Researcher: The target is a DUF3870 domain-containing protein, with the sequence: MTSANKHELVLFSGYAKLPEGITATELYKVIGLIVVIDIETGIIKQADCTLATELACKQVSSVLIGHNISNGVEELQRDMDRKYQGSAKKAISTAIRIIYDKYRSYKLEEEQE

The starting nanobody is: EVQLVESGGGLVQPGGSLTLSCAASGFISIIAIMAWYRQAPGKKRELVAGVFLRGSTVYMDSVKGRFTISRDNAKNSVYLQMNSLRAEDTAVYYCAALEFIGDGSFPEYWGQGTLVTVSS

Predicted starting complex, target first:
Amino acid sequence: MTSANKHELVLFSGYAKLPEGITATELYKVIGLIVVIDIETGIIKQADCTLATELACKQVSSVLIGHNISNGVEELQRDMDRKYQGSAKKAISTAIRIIYDKYRSYKLEEEQE
Amino acid sequence: EVQLVESGGGLVQPGGSLTLSCAASGFISIIAIMAWYRQAPGKKRELVAGVFLRGSTVYMDSVKGRFTISRDNAKNSVYLQMNSLRAEDTAVYYCAALEFIGDGSFPEYWGQGTLVTVSS
Repeated sequence: MTSANKHELVLFSGYAKLPEGITATELYKVIGLIVVIDIETGIIKQADCTLATELACKQVSSVLIGHNISNGVEELQRDMDRKYQGSAKKAISTAIRIIYDKYRSYKLEEEQE
Repeated sequence: EVQLVESGGGLVQPGGSLTLSCAASGFISIIAIMAWYRQAPGKKRELVAGVFLRGSTVYMDSVKGRFTISRDNAKNSVYLQMNSLRAEDTAVYYCAALEFIGDGSFPEYWGQGTLVTVSS
């Protein structure tokens, strides 16, 4: 039986501090984003976040899933800024950058093999 | 510290089924994802399936439709139901968890591994 394993999945995480005004309603002063990326294509296959409500995390995750970050994250960040108007908006954009930087570092190490 | 204890590995015939279990113990803030990885001899460890805190799942393509991951948040446990097993599923299976700690860190925890052998 032929396997379709050429699309390796890799887990990445990112984080950012929340603005002081919204930390009274969140469990933590920091938001986390977690993504699983098809490393060959750069497409985010699944995502979650640590915002306090299921609705907020579902909205953020739904924007993340399907984006191709091998082309950079500016398009994803603009899409997020438009589609998520919650108080953690800036923190999410920062966490996306951290995930991208980790993805790029991972890809760079693969190229140097 | 979180500890992961796996069980359920063994020898099974092709087409057979196994259920892997993994229980997390210790002080835990939030376990953001629980996952199963596998490693066959001479191959890289690969993500088989993951389940996020809120129940969303991800599967590698070769196991979709055959494997089901599930999570019991009350018990901090994760299960992998493996059906229609094939010889290429033979590997050591590792339970993994990613914790989220409020300072922005994501500590990783790994089990010891449980061997699954699919052979006639």

Modeller: All structures and binding effects here are computed predictions, not measurements.

Researcher: What do R54N and Y59V, both in the binder's CDR2, do?

Modeller: Predicted affinity falls sharply. R54 hydrogen-bonds to the backbone of target L51 and rests against target E54 and C57. The shorter asparagine trades these contacts for hydrogen bonds and packing with target D48. Position 59 only grazes target L9 either way, but binder V58 loses target Q46. Either mutation could be responsible.

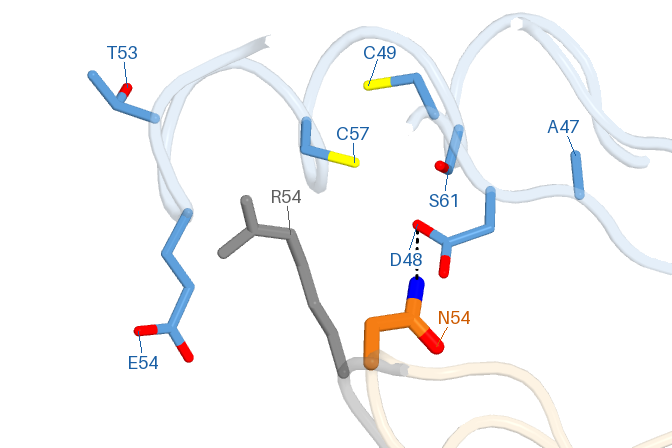
R54N is shown with the old side chain in gray, the new one in orange, and target residues including D48, E54 and C57 in blue. Throughout, dashed lines are the polar contacts of just the one model drawn; a bond that most other predictions lack is treated as absent in the text.

Researcher: What about S29R in CDR1 with R54Y?

Modeller: That variant is a poorer predicted binder. Tyrosine still lies against target E54 and C57 but lacks the hydrogen bond to L51, while R29 gives up serine's hydrogen bond to target Y28. Losing these polar contacts may explain the decline.

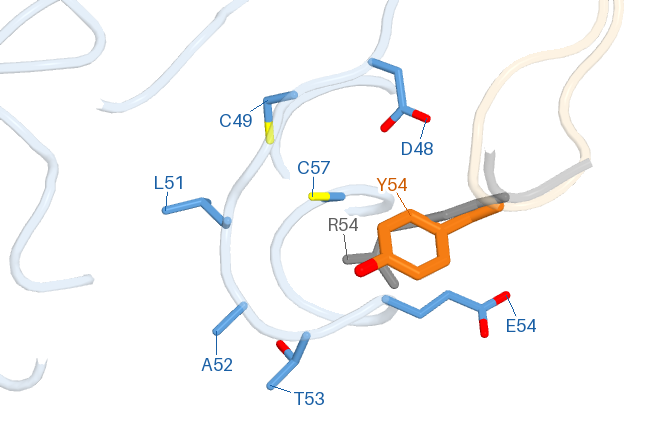
R54Y is shown beside target L51, E54 and C57.

Researcher: And I33L in CDR1 with S56Q in CDR2?

Modeller: The pair is predicted to diminish binding greatly. L33 still meets target L11, and Q56 still meets target Q46. Nearby, however, binder A32 loses target I34 and binder F52 loses target A47, so the reshaped side chains may unsettle their neighbors.

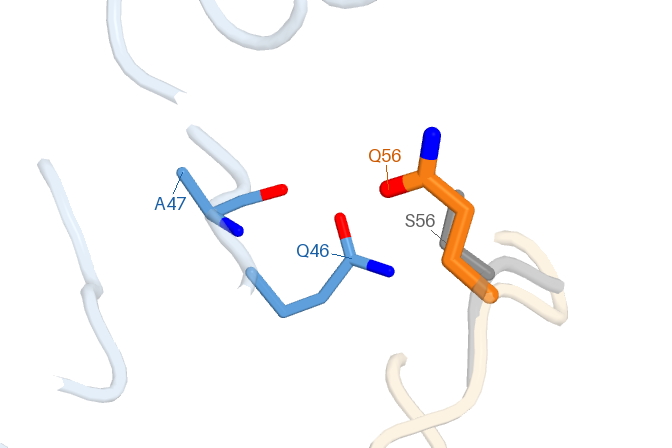
S56Q is shown with target Q46 and A47.

Researcher: How do G102P and D103S in CDR3 fare?

Modeller: Predicted affinity is essentially unchanged, so the starting design remains the incumbent. Both positions only skim the target near V30, before and after. Binder G104 and F106 gain contacts with target Y15, while binder F100 loses target V30 and G32, perhaps an even trade.

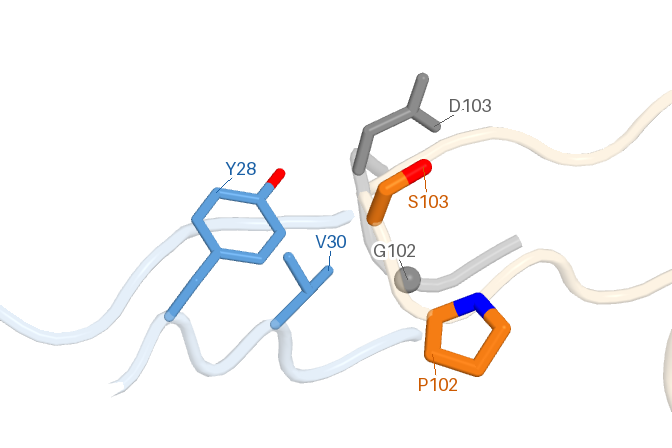
G102P and D103S are shown near target Y28 and V30.

Researcher: What happens with F52W and S56T in CDR2?

Modeller: They are computed to be strongly unfavorable, and no reliable bound arrangement emerges. In the incumbent, F52 lies across target I34, V36, Q46, A47 and D48, and S56 meets target Q46. The larger indole or the branched threonine might crowd these strands.

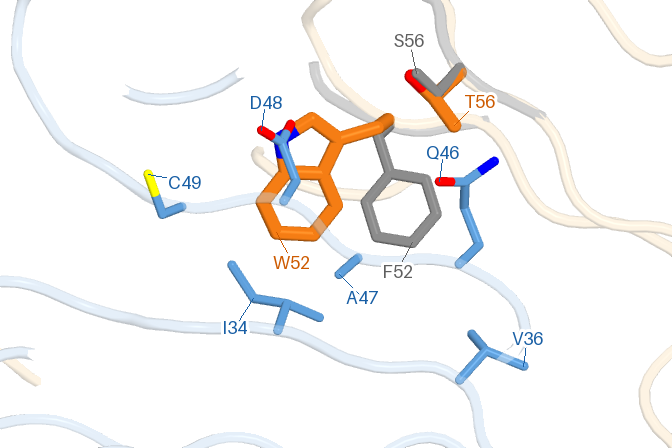
F52W and S56T are laid onto the earlier design's pose, beside target I34, V36 and Q46.

Researcher: What about A32L in CDR1 with D103G?

Modeller: Predicted binding stays about level, and neither is kept. Leucine retains alanine's contact with target I34 and also reaches T50, while position 103 still only brushes target V30. The added packing brings no clear net benefit.

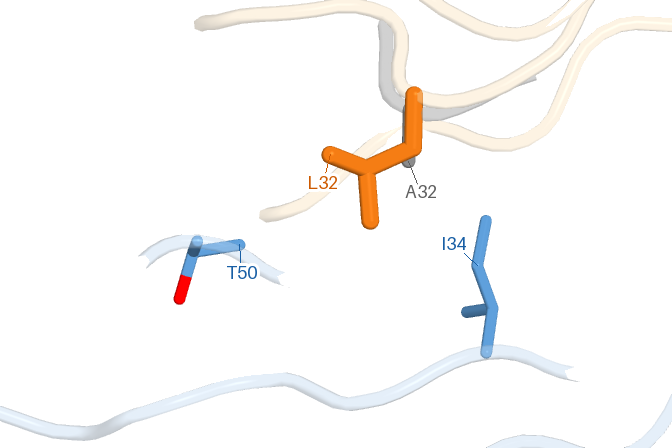
A32L is shown with target I34 and T50.

Researcher: And Y59F in CDR2 with F100T in CDR3?

Modeller: This variant is predicted to bind far more weakly. The F100 ring spans target Y28, V30, G32 and T50, whereas threonine reaches only T50. Position 59 stays marginal, so losing the broad aromatic surface is the likelier cause.

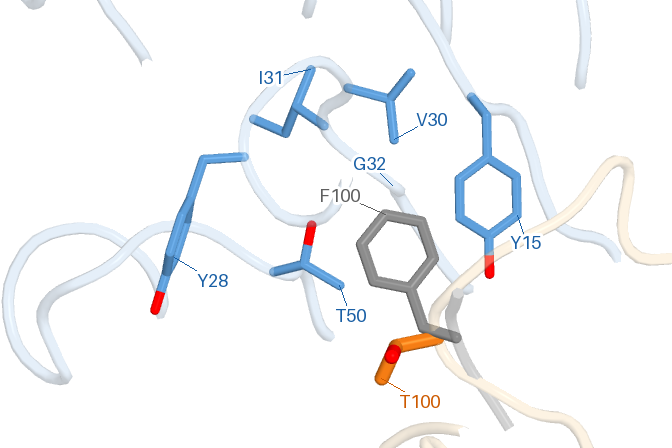
F100T is shown among target Y28, V30, G32 and T50.

Researcher: What do Y59N and F100M do at those same positions?

Modeller: Predicted affinity again drops steeply. The binder cannot be placed with confidence, so its new contacts are unknown. Flexible methionine may be a poor substitute for the flat ring, though Y59N could also contribute.

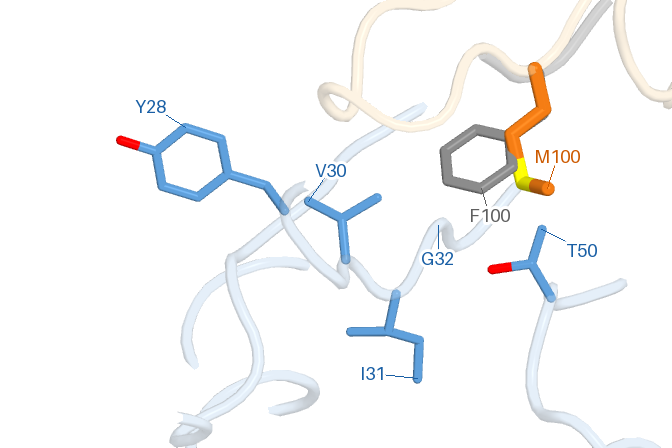
F100M is shown with target Y28, V30, G32 and T50.

Researcher: How about R54H with S56G in CDR2?

Modeller: This is a better predicted binder and becomes the incumbent. Histidine loses the bond to target L51 but hydrogen-bonds to target D48 and keeps the packing on E54 and C57. It thus combines what asparagine and tyrosine offer separately. Binder L53 also gains a backbone hydrogen bond to target D48. G56 largely lets go of target Q46, but glycine's flexibility may help the loop settle. The credit belongs to the pair.

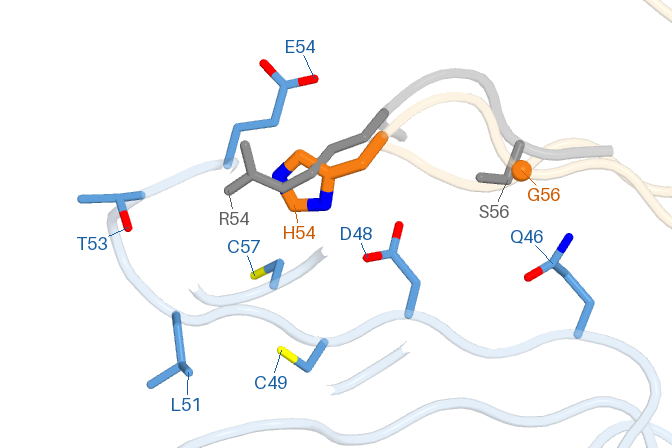
R54H and S56G are shown with target Q46, D48, E54 and C57.

Researcher: From that incumbent, what do H54R and D103G do?

Modeller: They are predicted to diminish binding substantially. Arginine forms a salt bridge with target D48, but the hydrogen bonds that binder H54 and L53 make to it disappear. G103 gains a backbone hydrogen bond to target K102. Since D103G also appears in a neutral variant, arginine is the likelier culprit, suggesting that geometry matters more here than opposite charge.

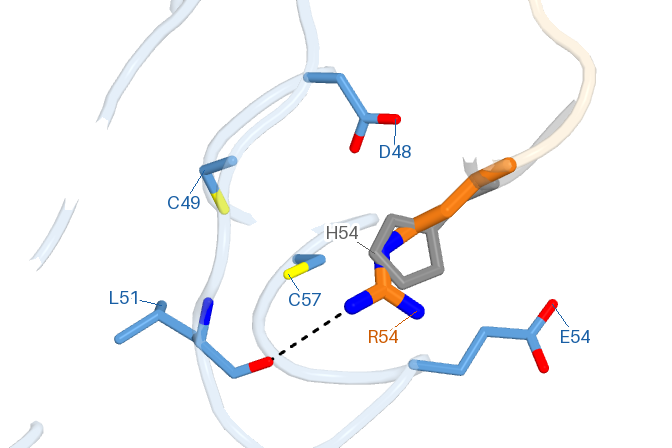
H54R is shown beside target D48, E54 and C57.

Researcher: What about L53Y and G56H in CDR2?

Modeller: The variant is a much poorer predicted binder, with no dependable placement on the target. In the incumbent, L53 makes a backbone hydrogen bond to target D48, and G56 sits lightly by target Q46. Rings at these positions may disrupt that loop shape.

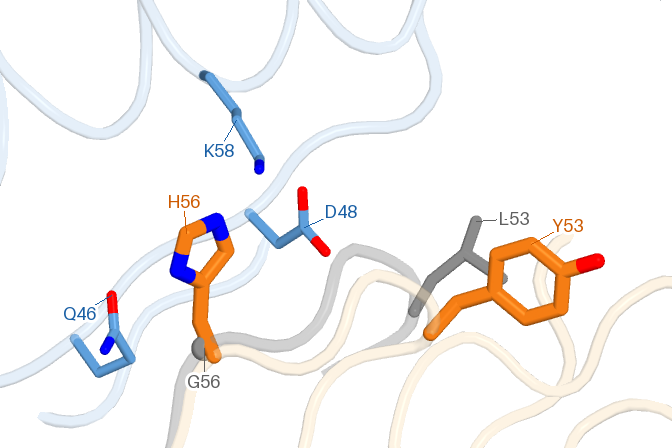
G56H and L53Y are laid onto the earlier design's pose, near target Q46, D48 and K58.

Researcher: And L53F with V58N, also in CDR2?

Modeller: These are computed to be highly unfavorable, leaving the complex too uncertain to read. V58 normally nestles against target V36 and Q46, where polar asparagine might fit poorly. A ring at binder position 53 could also be at fault.

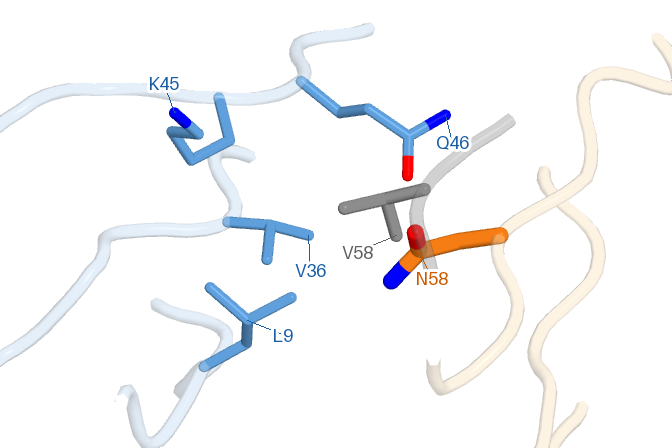
V58N is shown with target L9, V36 and Q46.

Researcher: How does A32M in CDR1 fare with G102P in CDR3?

Modeller: Predicted affinity rises, and both are carried forward. Alanine touches only target I34, while the long, flexible methionine also reaches C49 and T50. The earlier leucine misses C49. P102 stays peripheral but may stiffen its loop. Binder I33 shifts from target L11 to I34, and binder S29 and F100 lose their contacts with target Y28. Methionine is a plausible contributor, though its effect is not isolated.

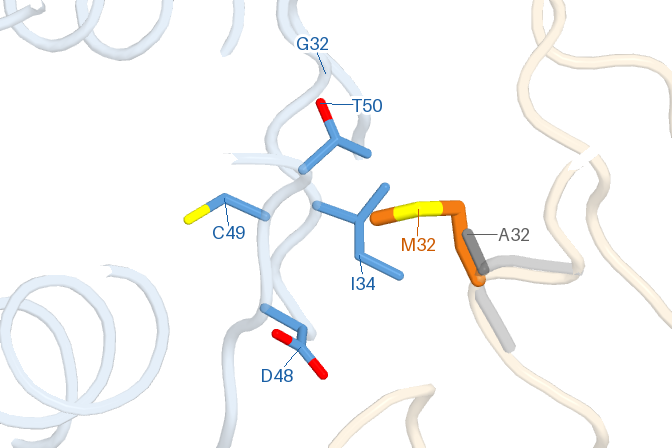
A32M is shown with target I34, C49 and T50.

Researcher: What do F106L and E108L in CDR3 do?

Modeller: The variant is predicted to bind more weakly. F106 covers target S13, G14, G32 and I34. Leucine keeps S13 and I34 and adds Y15, but loses both glycines. Glycines leave a strand's backbone exposed, which probably suits a flat ring. Position 108 makes no lasting contact in either form.

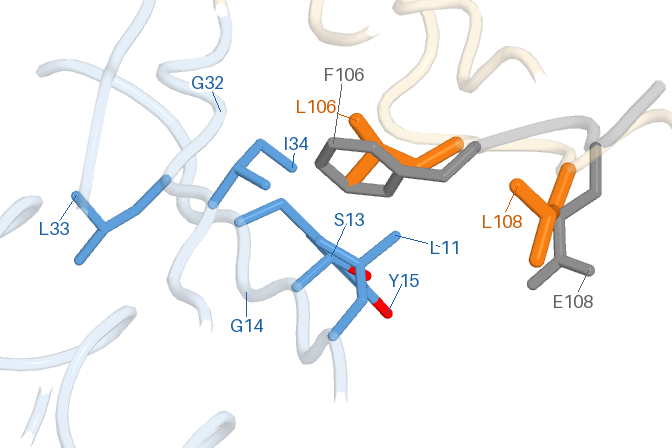
F106L and E108L are shown with target S13, G14, G32 and I34.

Researcher: And M32D in CDR1 with L53D in CDR2?

Modeller: Predicted affinity plunges, and no trustworthy binding mode remains. Aspartate would replace methionine's packing on target I34, C49 and T50 with a charge, and binder D53 might repel target D48. Both explanations are inferences from the incumbent's contacts.

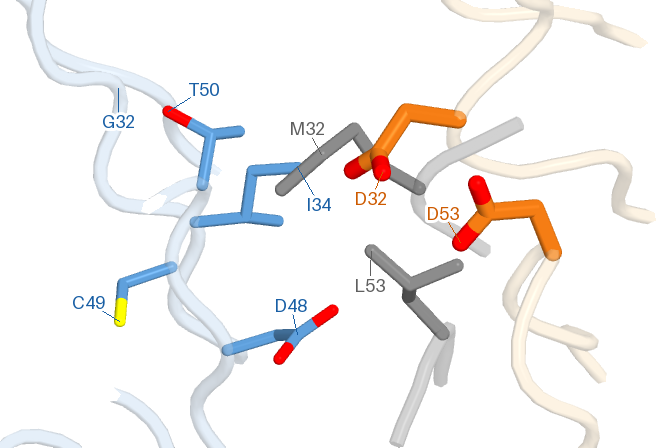
M32D and L53D are shown near target I34, D48, C49 and T50.

Researcher: What about S29G in CDR1 with I101L in CDR3?

Modeller: Together they are predicted to boost binding, giving a new incumbent. Neither old residue holds the target steadily, and the new ones only graze it around Y28. The gains appear next door: binder I30 meets target T25, and binder F100 adds packing on target Y15 and a backbone hydrogen bond to Y28. The mutations may act indirectly, by letting the loops reseat.

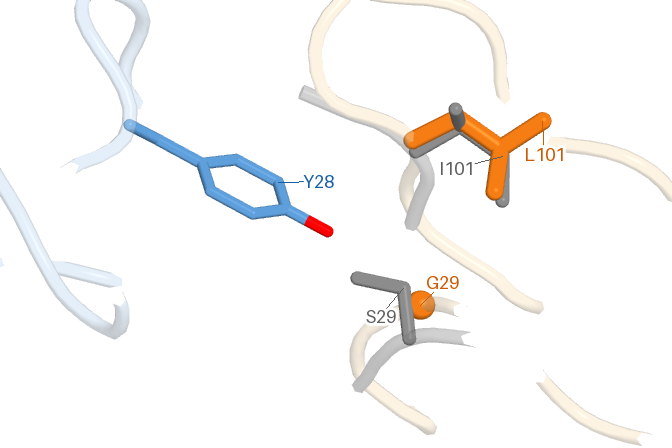
I101L and S29G are shown with target Y28.

Researcher: Which design is best overall?

Modeller: This incumbent, carrying S29G, A32M, R54H, S56G, I101L and G102P. It is predicted to bind far more tightly than the start, with a confidently modelled interface. Its sequence is: EVQLVESGGGLVQPGGSLTLSCAASGFIGIIMIMAWYRQAPGKKRELVAGVFLHGGTVYMDSVKGRFTISRDNAKNSVYLQMNSLRAEDTAVYYCAALEFLPDGSFPEYWGQGTLVTVSS

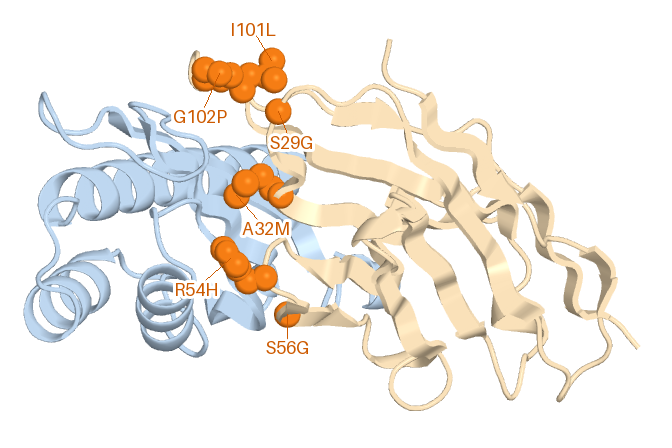
The whole final complex is shown with the target in pale blue, the binder in pale orange, and side chains that differ from the start as orange spheres.

Researcher: What does this target want from a binder?

Modeller: The predictions favor broad, mostly hydrophobic coverage of its strands. Binder F52 lies over target I34, V36 and Q46 to D48, binder F100 over target Y15, Y28, V30 to G32 and T50, and binder F106 over target S13 to Y15, G32 and I34. A long, nonpolar side chain such as methionine at binder position 32 extends that coverage to target C49.

In CDR2, they favor histidine at 54, hydrogen-bonding to target D48 while touching helical E54 and C57, together with L53, a small G56 and nonpolar V58. Binder I30 covers the target loop around T25 to Y28. Framework K44 pairs with target E8, and framework L47 meets target L9 and V36, though no variant tests these three binder positions.

They disfavor replacing the rings at binder positions 100 and 106, adding bulk at 52, 53 or 56, restoring arginine at 54, and placing aspartate at 32 and 53 or asparagine at 58. Every variant changes two residues, so each preference for a single position remains an inference.